# Nanobody designs against a DUF503 domain-containing protein

Target, a DUF503 domain-containing protein from Candidatus Glassbacteria: MVIGVCTFDLYLAGIHSLKAKRGVLKRLKARIISKFNVSVAEVGAQDSWQRSRLAVAVVSNEQRFANQVLSKVSELVVSNGEVALIDQEMTFF

Starting nanobody binder, numbered sequentially: QVQLQESGGGLVQPGGSLRLSCAASGTGSNIPNMGWYRQAPGKERELVASIDSAGKTYYAESVEGRFTISRDNVKNTLYLQMNSLKPEDTAMYYCRDFNTSSWGQGTQVTVSS

The predicted pose of the binder on its target:
Amino acid sequence: MVIGVCTFDLYLAGIHSLKAKRGVLKRLKARIISKFNVSVAEVGAQDSWQRSRLAVAVVSNEQRFANQVLSKVSELVVSNGEVALIDQEMTFF
Amino acid sequence: QVQLQESGGGLVQPGGSLRLSCAASGTGSNIPNMGWYRQAPGKERELVASIDSAGKTYYAESVEGRFTISRDNVKNTLYLQMNSLKPEDTAMYYCRDFNTSSWGQGTQVTVSS
């Protein structure tokens, strides 16, 4: 059993309220969940409206498959025009 | 395995400019999400600038307007153009590949007052 986790550090340029941030994140999380069998949560930067840290977790029998899923999630995140990916970290357990 | 090699650091007077380069080699980077971090003596490593595979950039407030991150995907090289350098910019500068969580060995930038 492998658990893969990727944290995504995001910058939300042009966002000037927590309401706008929550809207962007809600849509991004919904799209991730709709395309991938993963768990998603905001795990950091809750006190900033221009930053967010999302964690995405996947369970698999194979590290290679977990890596492929998280890499595709990363591509989806980068394709979102409302966020910039400023760092990420993948960890496998 | 991605290997990162920084270059272009050195000693410069305040107000001067340097361009840092980070050559990436090795297998497997399909998404060149990369950035520059720096660490001054006795301080924690901090994010300076980043660029994602779609070309979206981020700059720390302390360097915005003075530093420019860019990437040459043909040469697999990340750049940091540093203008209007200040003594506070003195640090070891590290290249980071977000996809593999890899770090370079660093290049020293020293801005003498």

All structures and effects described here come from computation, not experiment.

Design 1. When Tyr58 to Arg and Arg96 to His are introduced into the starting binder, predicted binding declines sharply. In that baseline, Tyr58 in CDR2 packs on target Tyr11 and Ile86, while Arg96 in CDR3 forms salt bridges with target Asp87 and Glu89. The variant has no reliable pose. Arginine puts a charge on a largely hydrophobic patch, and histidine is short and mostly neutral, so either could be responsible.

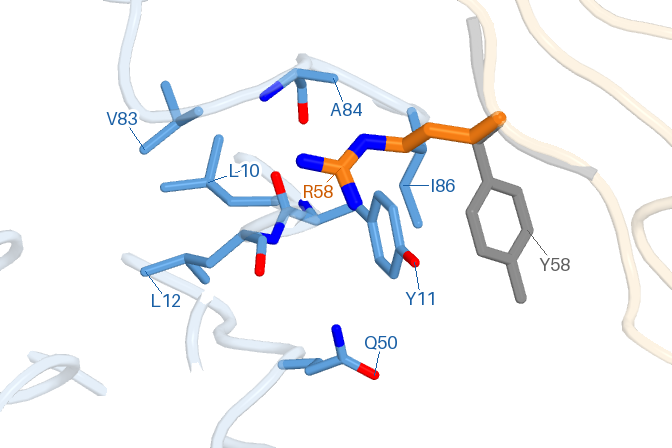
Tyr58 to Arg near target Tyr11 and Ile86, overlaid on the baseline pose, with the old side chain gray, the new one orange and target residues blue. Throughout, dashed lines are the polar contacts of just the one model drawn; the text goes by what most predictions agree on, which may be fewer bonds.

Design 2. Here Asn33 to Ser and Ser50 to Arg are examined, and expected binding is greatly diminished. Asn33 in CDR1 rests on target Leu85, and Ser50 in CDR2 on target Ile86. The model cannot place the variant with confidence. A long, charged arginine may not fit where serine meets a hydrophobic side chain, though its effect is not isolated.

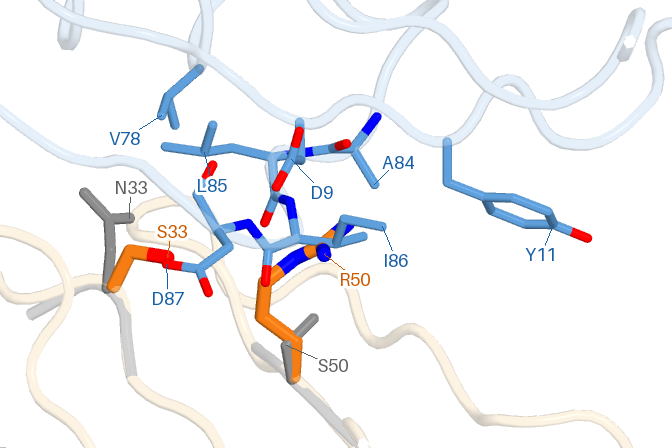
Ser50 to Arg and Asn33 to Ser, overlaid on the baseline pose near target Leu85 and Ile86.

Design 3. The variant with Thr57 to Leu, Tyr58 to Thr and Phe98 to Tyr has much lower predicted affinity than the baseline. Thr57 only grazes target Ala84, whereas Phe98 in CDR3 lies against target Ile86 and Asp87. No dependable pose emerges. Losing the Tyr58 ring from target Tyr11 and Ile86 is a plausible cause, but the other substitutions may contribute.

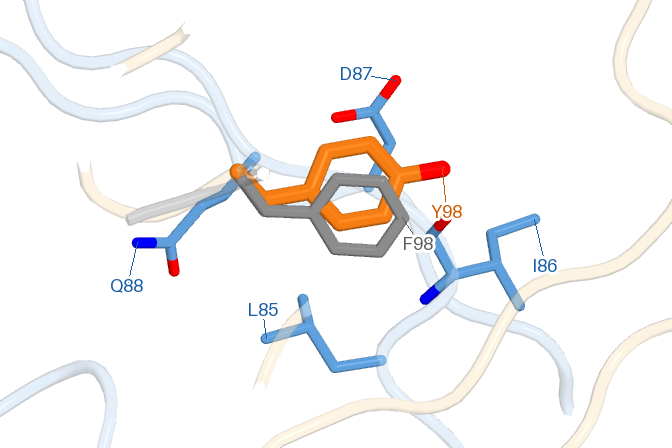
Phe98 to Tyr, overlaid on the baseline pose beside target Ile86 and Asp87.

Design 4. With Ser53 to Ala and Ser101 to Gln, the binder's modelled hold on the target is stronger. Position 53 in CDR2 just brushes target Val78 before and after. In CDR3, Ser101 hydrogen-bonds to target Glu89, whereas Gln101 packs on target Glu89 and Met90 and hydrogen-bonds to the Met90 backbone. Binder Asp52 loses its packing on target Val78. Glutamine's longer reach along the target strand may explain the gain, although it is not tested alone. Both substitutions enter the baseline.

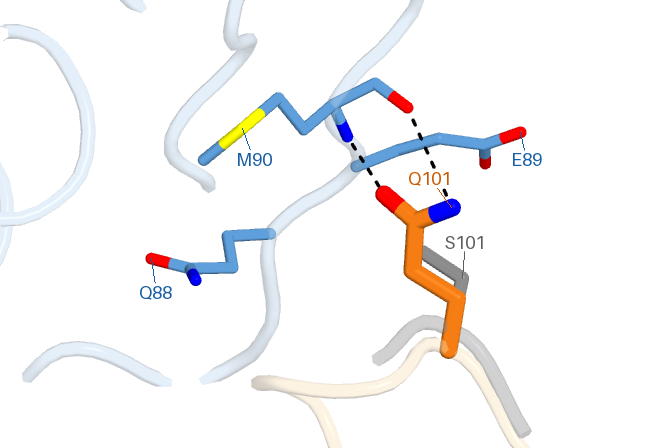
Ser101 to Gln beside target Gln88, Glu89 and Met90.

Design 5. Combining Asn33 to Trp with Tyr58 to Ile seems, in the prediction, to hurt binding badly. Baseline Asn33 lightly touches target Val78 and Leu85, and Tyr58 covers target Tyr11 and Ile86. The variant's placement is uncertain. Tryptophan may crowd the interface, and isoleucine, though hydrophobic, lacks the flat face and reach of tyrosine.

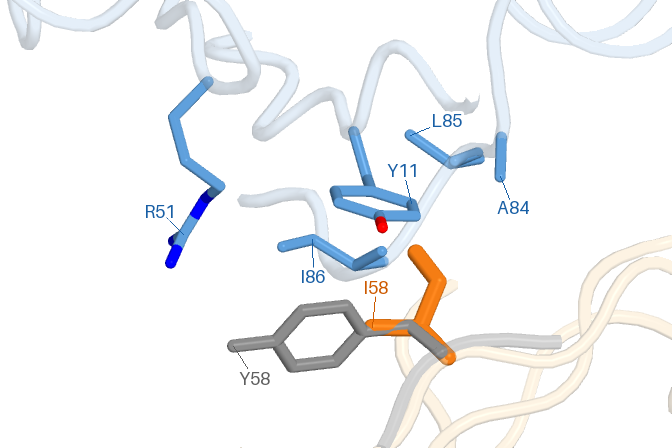
Tyr58 to Ile, overlaid on the baseline pose near target Tyr11 and Ile86.

Design 6. When Asn33 to Thr, Asp52 to Glu and Ala54 to Ser are introduced, computed binding falls steeply. Asn33 and Ala54 make only glancing contacts, but Asp52 in CDR2 packs on target Leu85 and hydrogen-bonds to its backbone. No convincing complex is found. Backbone hydrogen bonds need precise spacing, which glutamate's extra carbon could upset.

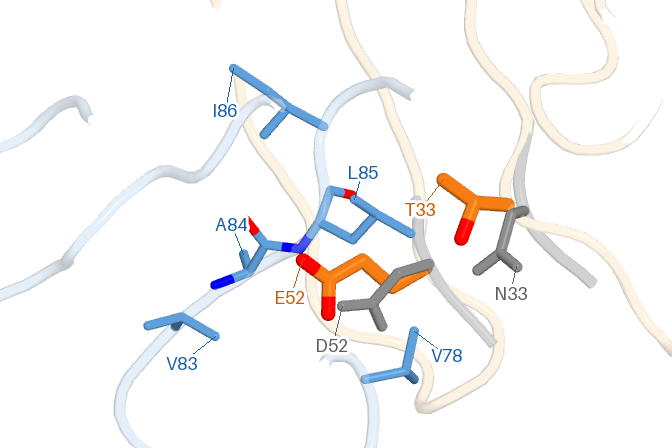
Asp52 to Glu and Asn33 to Thr, overlaid on the baseline pose near target Val78 and Leu85.

Design 7. Here Asn33 to Gly is paired with Ser50 to Phe, and predicted binding is much reduced. The variant yields no trustworthy pose. Phenylalanine should suit target Ile86 chemically, so this result and design 2 suggest that position 50 has little room. Both designs also replace Asn33, however, and its light contact with target Leu85 may matter.

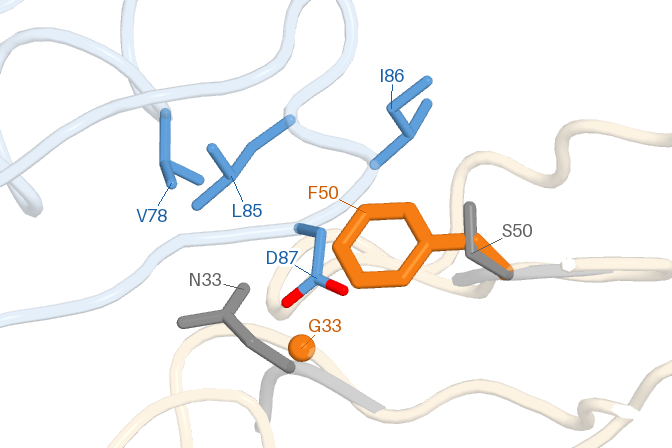
Ser50 to Phe and Asn33 to Gly, overlaid on the baseline pose near target Leu85 and Ile86.

Design 8. The variant carrying Pro32 to Leu, Thr57 to Ile and Phe98 to Val has higher predicted affinity than the baseline. Position 32 in CDR1 has no consistent target contact with either residue, and position 57 still only skims target Tyr11. Where Phe98 packs on target Ile86 and Asp87, Val98 packs on Asp87 and Gln88. A smaller side chain may sit more easily against these polar residues, but credit cannot be assigned. All three substitutions are carried forward.

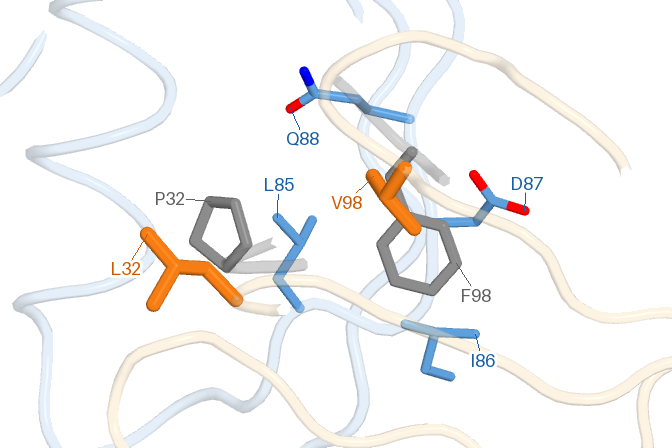
Phe98 to Val and Pro32 to Leu, shown with target Ile86, Asp87 and Gln88.

Design 9. In the variant with Tyr58 to Phe and Arg96 to Lys, the computed hold on the target is weaker. Baseline Tyr58 by now also packs on target Arg51 and hydrogen-bonds to it. Phe58 keeps target Tyr11 and Ile86 but loses Arg51, consistent with the missing hydroxyl. Lys96 retains the salt bridge to target Asp87 but not to Glu89, probably because one amino group cannot span two acids as arginine's broad tip does. Binder Gln101 also loses its hydrogen bond to target Met90. The baseline is unchanged.

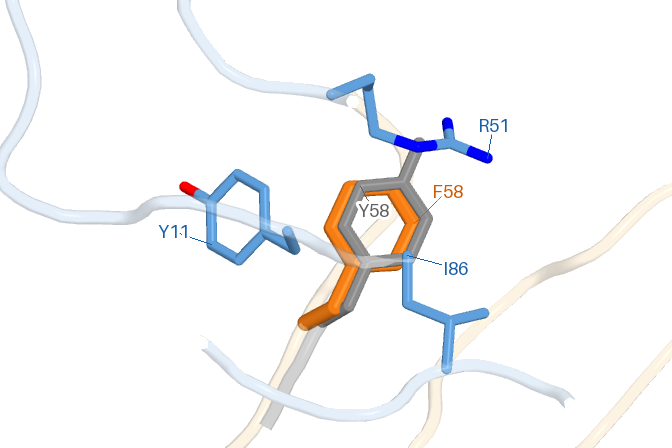
Tyr58 to Phe beside target Tyr11, Arg51 and Ile86.

Design 10. Together, Ile57 to Thr and Val98 to Ser seem to help predicted binding. The restored Thr57 lightly touches target Tyr11 and Ala84, and Ser98 packs on target Asp87 and Gln88 just as valine does. The contacts change too little to explain the gain, though a small polar residue plausibly suits those polar neighbours. This becomes the baseline, retaining Leu32, Ala53 and Gln101.

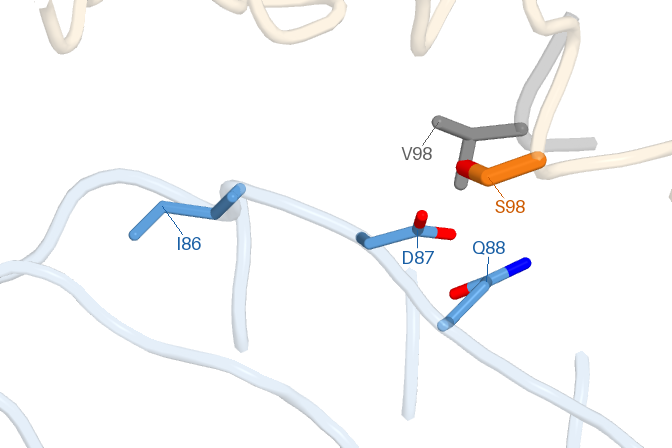
Val98 to Ser beside target Asp87 and Gln88.

Design 11. When Lys56 to Asn, Tyr58 to Ile and Gln101 to Asp are introduced, expected binding drops severely. Lys56 in CDR2 hydrogen-bonds to the backbone of target Val78 and Val83 and packs on Val83 and Ala84. The variant cannot be positioned reliably. Asparagine is probably too short to do the same, isoleucine cannot hydrogen-bond to target Arg51, and aspartate would bring negative charge near target Glu89.

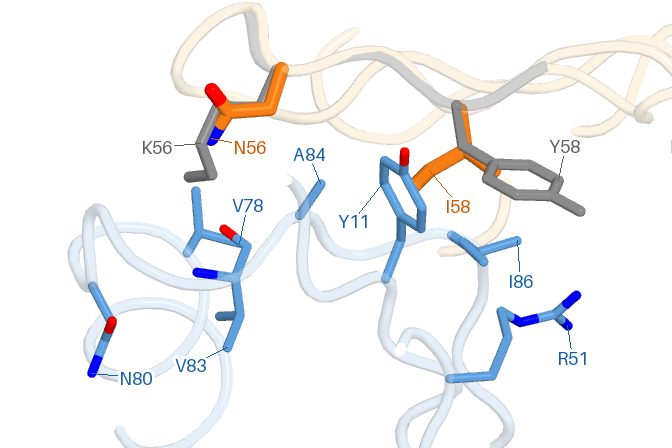
Tyr58 to Ile and Lys56 to Asn, overlaid on the baseline pose near target Tyr11, Arg51, Val78 and Val83.

Design 12. Here Met34 to Val and Ser98 to Leu are examined, and modelled binding is diminished. Position 34 in CDR1 stays out of regular contact with the target. Leu98 exchanges packing on target Gln88 for Leu85, keeps Asp87, and forms a hydrogen bond to Gln88 through its own backbone. Binder Asp52 regains target Val78. These contacts do not account for the decline. Met34 usually points into a nanobody's core, so shortening it may unsettle the binding loops.

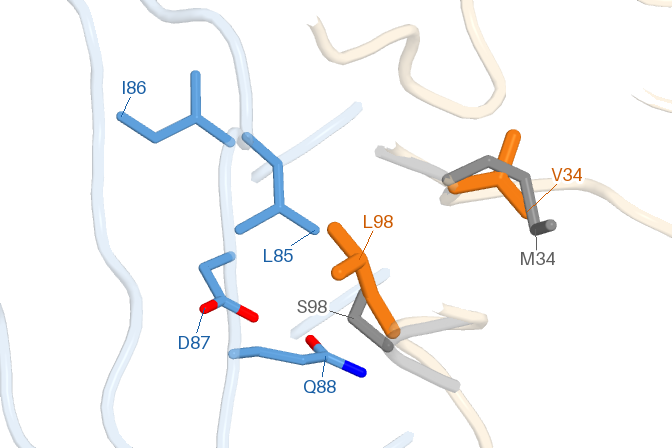
Ser98 to Leu and Met34 to Val, shown with target Leu85, Asp87 and Gln88.

Design 13. The variant with Lys56 to Tyr and Gln101 to Trp has far lower computed affinity than the baseline. Both original residues hydrogen-bond to target backbone, Lys56 at Val78 and Val83 and Gln101 at Met90. No well-defined pose remains. Bulky, rigid rings are unlikely to reproduce the bonds made by these slender, flexible side chains.

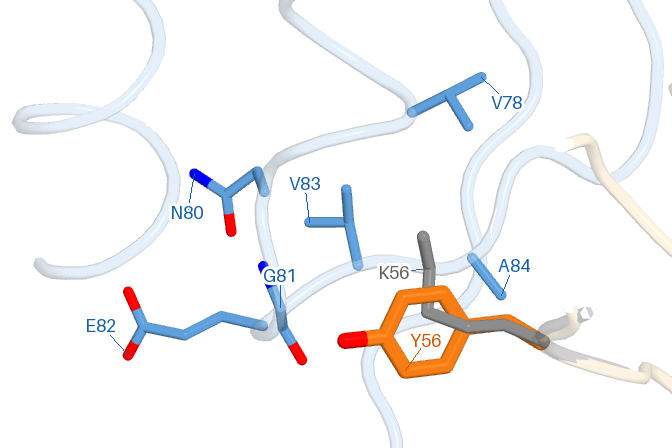
Lys56 to Tyr, overlaid on the baseline pose near target Val78, Val83 and Ala84.

Design 14. With Met34 to Ala and Ser98 to Leu, the predicted hold on the target is much weaker. Ala34 makes no lasting target contact. Leu98 packs only on target Asp87, with its backbone again bonded to Gln88. Binder Asp52 picks up target Val78, while Tyr58 stops packing on target Arg51. This design differs from design 12 only in having alanine instead of valine at position 34, and its larger loss supports a structural role for that side chain.

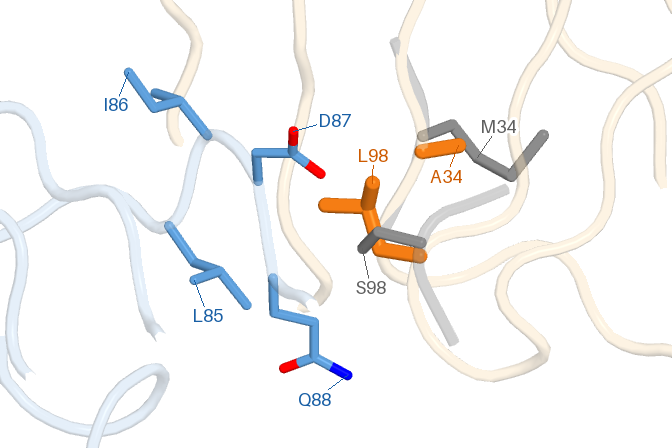
Ser98 to Leu and Met34 to Ala, shown with target Asp87 and Gln88.

Design 15. The pairing of Asp52 to Leu and Ser98 to Tyr appears very harmful to modelled binding. How the variant would sit on the target is unresolved. Leucine's side chain cannot make the Asp52 hydrogen bond to the target Leu85 backbone. Tyrosine may also crowd target Asp87 and Gln88, although the starting binder accommodates phenylalanine here.

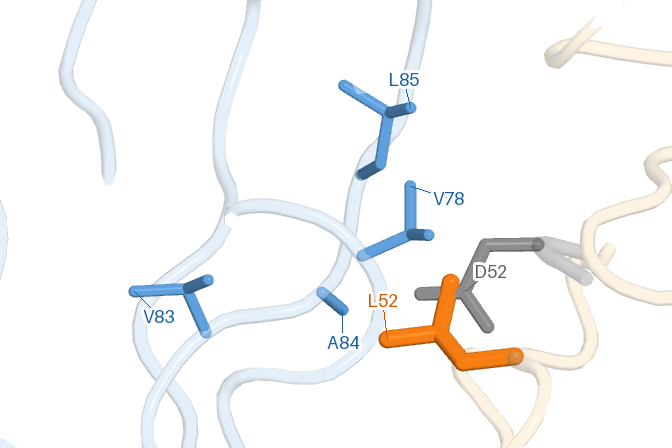
Asp52 to Leu near target Val78 and Leu85.

Design 16. When Ala54 to Asp and Tyr58 to Ile are introduced, predicted binding declines sharply. Ala54 in CDR2 scarcely reaches target Val78, while Tyr58 engages target Tyr11, Arg51 and Ile86. The model settles on no credible arrangement. Losing the tyrosine is the likelier cause, though a new charge beside hydrophobic Val78 could add to it.

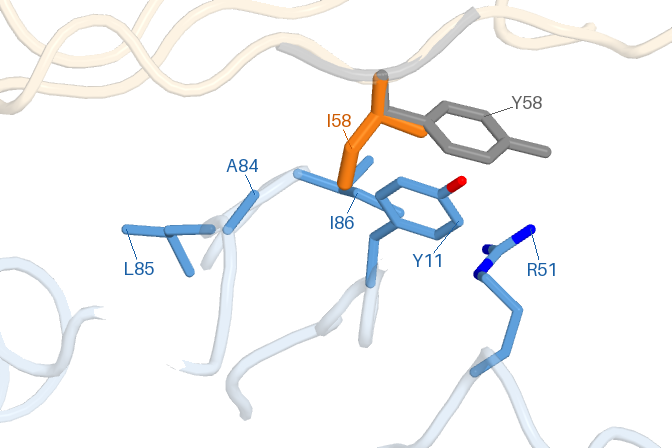
Tyr58 to Ile, overlaid on the baseline pose near target Tyr11, Arg51 and Ile86.

Design 10 is the best overall, with a confidently modelled interface and far better predicted binding than the start. Its net substitutions are Pro32 to Leu, Ser53 to Ala, Phe98 to Ser and Ser101 to Gln.

Final sequence: QVQLQESGGGLVQPGGSLRLSCAASGTGSNILNMGWYRQAPGKERELVASIDAAGKTYYAESVEGRFTISRDNVKNTLYLQMNSLKPEDTAMYYCRDSNTQSWGQGTQVTVSS

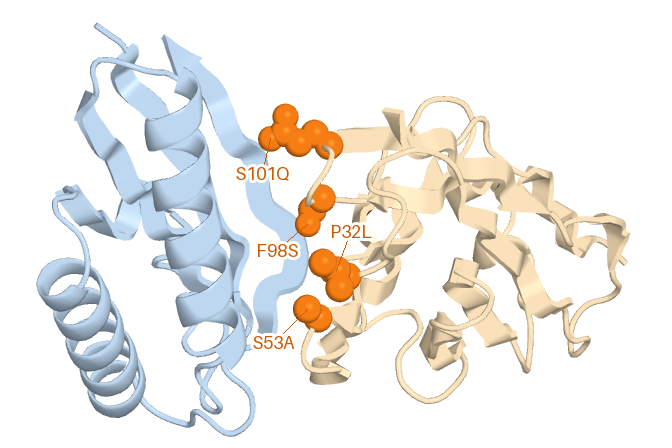
The final complex, with the target pale blue, the binder pale orange and side chains that differ from the start as orange spheres.

The predictions favor a binder that follows the target strand from Ala84 to Met90. Around target Ile86, they favor tyrosine at binder position 58, whose ring also meets target Tyr11 and whose hydroxyl can reach Arg51, with a small Ser50 and framework Leu47 alongside. The acidic target pair Asp87 and Glu89 suits arginine at position 96, and framework Tyr37 adds a hydrogen bond to Asp87. Exposed target backbone is met by polar side chains of matching length: Asp52 for Leu85, Lys56 for Val78 and Val83, and Gln101 for Met90. A small residue, serine in the best design, is favored at position 98.

The predictions argue against removing the ring or hydroxyl of Tyr58, enlarging Ser50, replacing Asn33, Asp52, Lys56 or Arg96, placing aspartate or tryptophan at 101, and shortening Met34. Every design combines substitutions, so most of these single-position preferences remain inferences.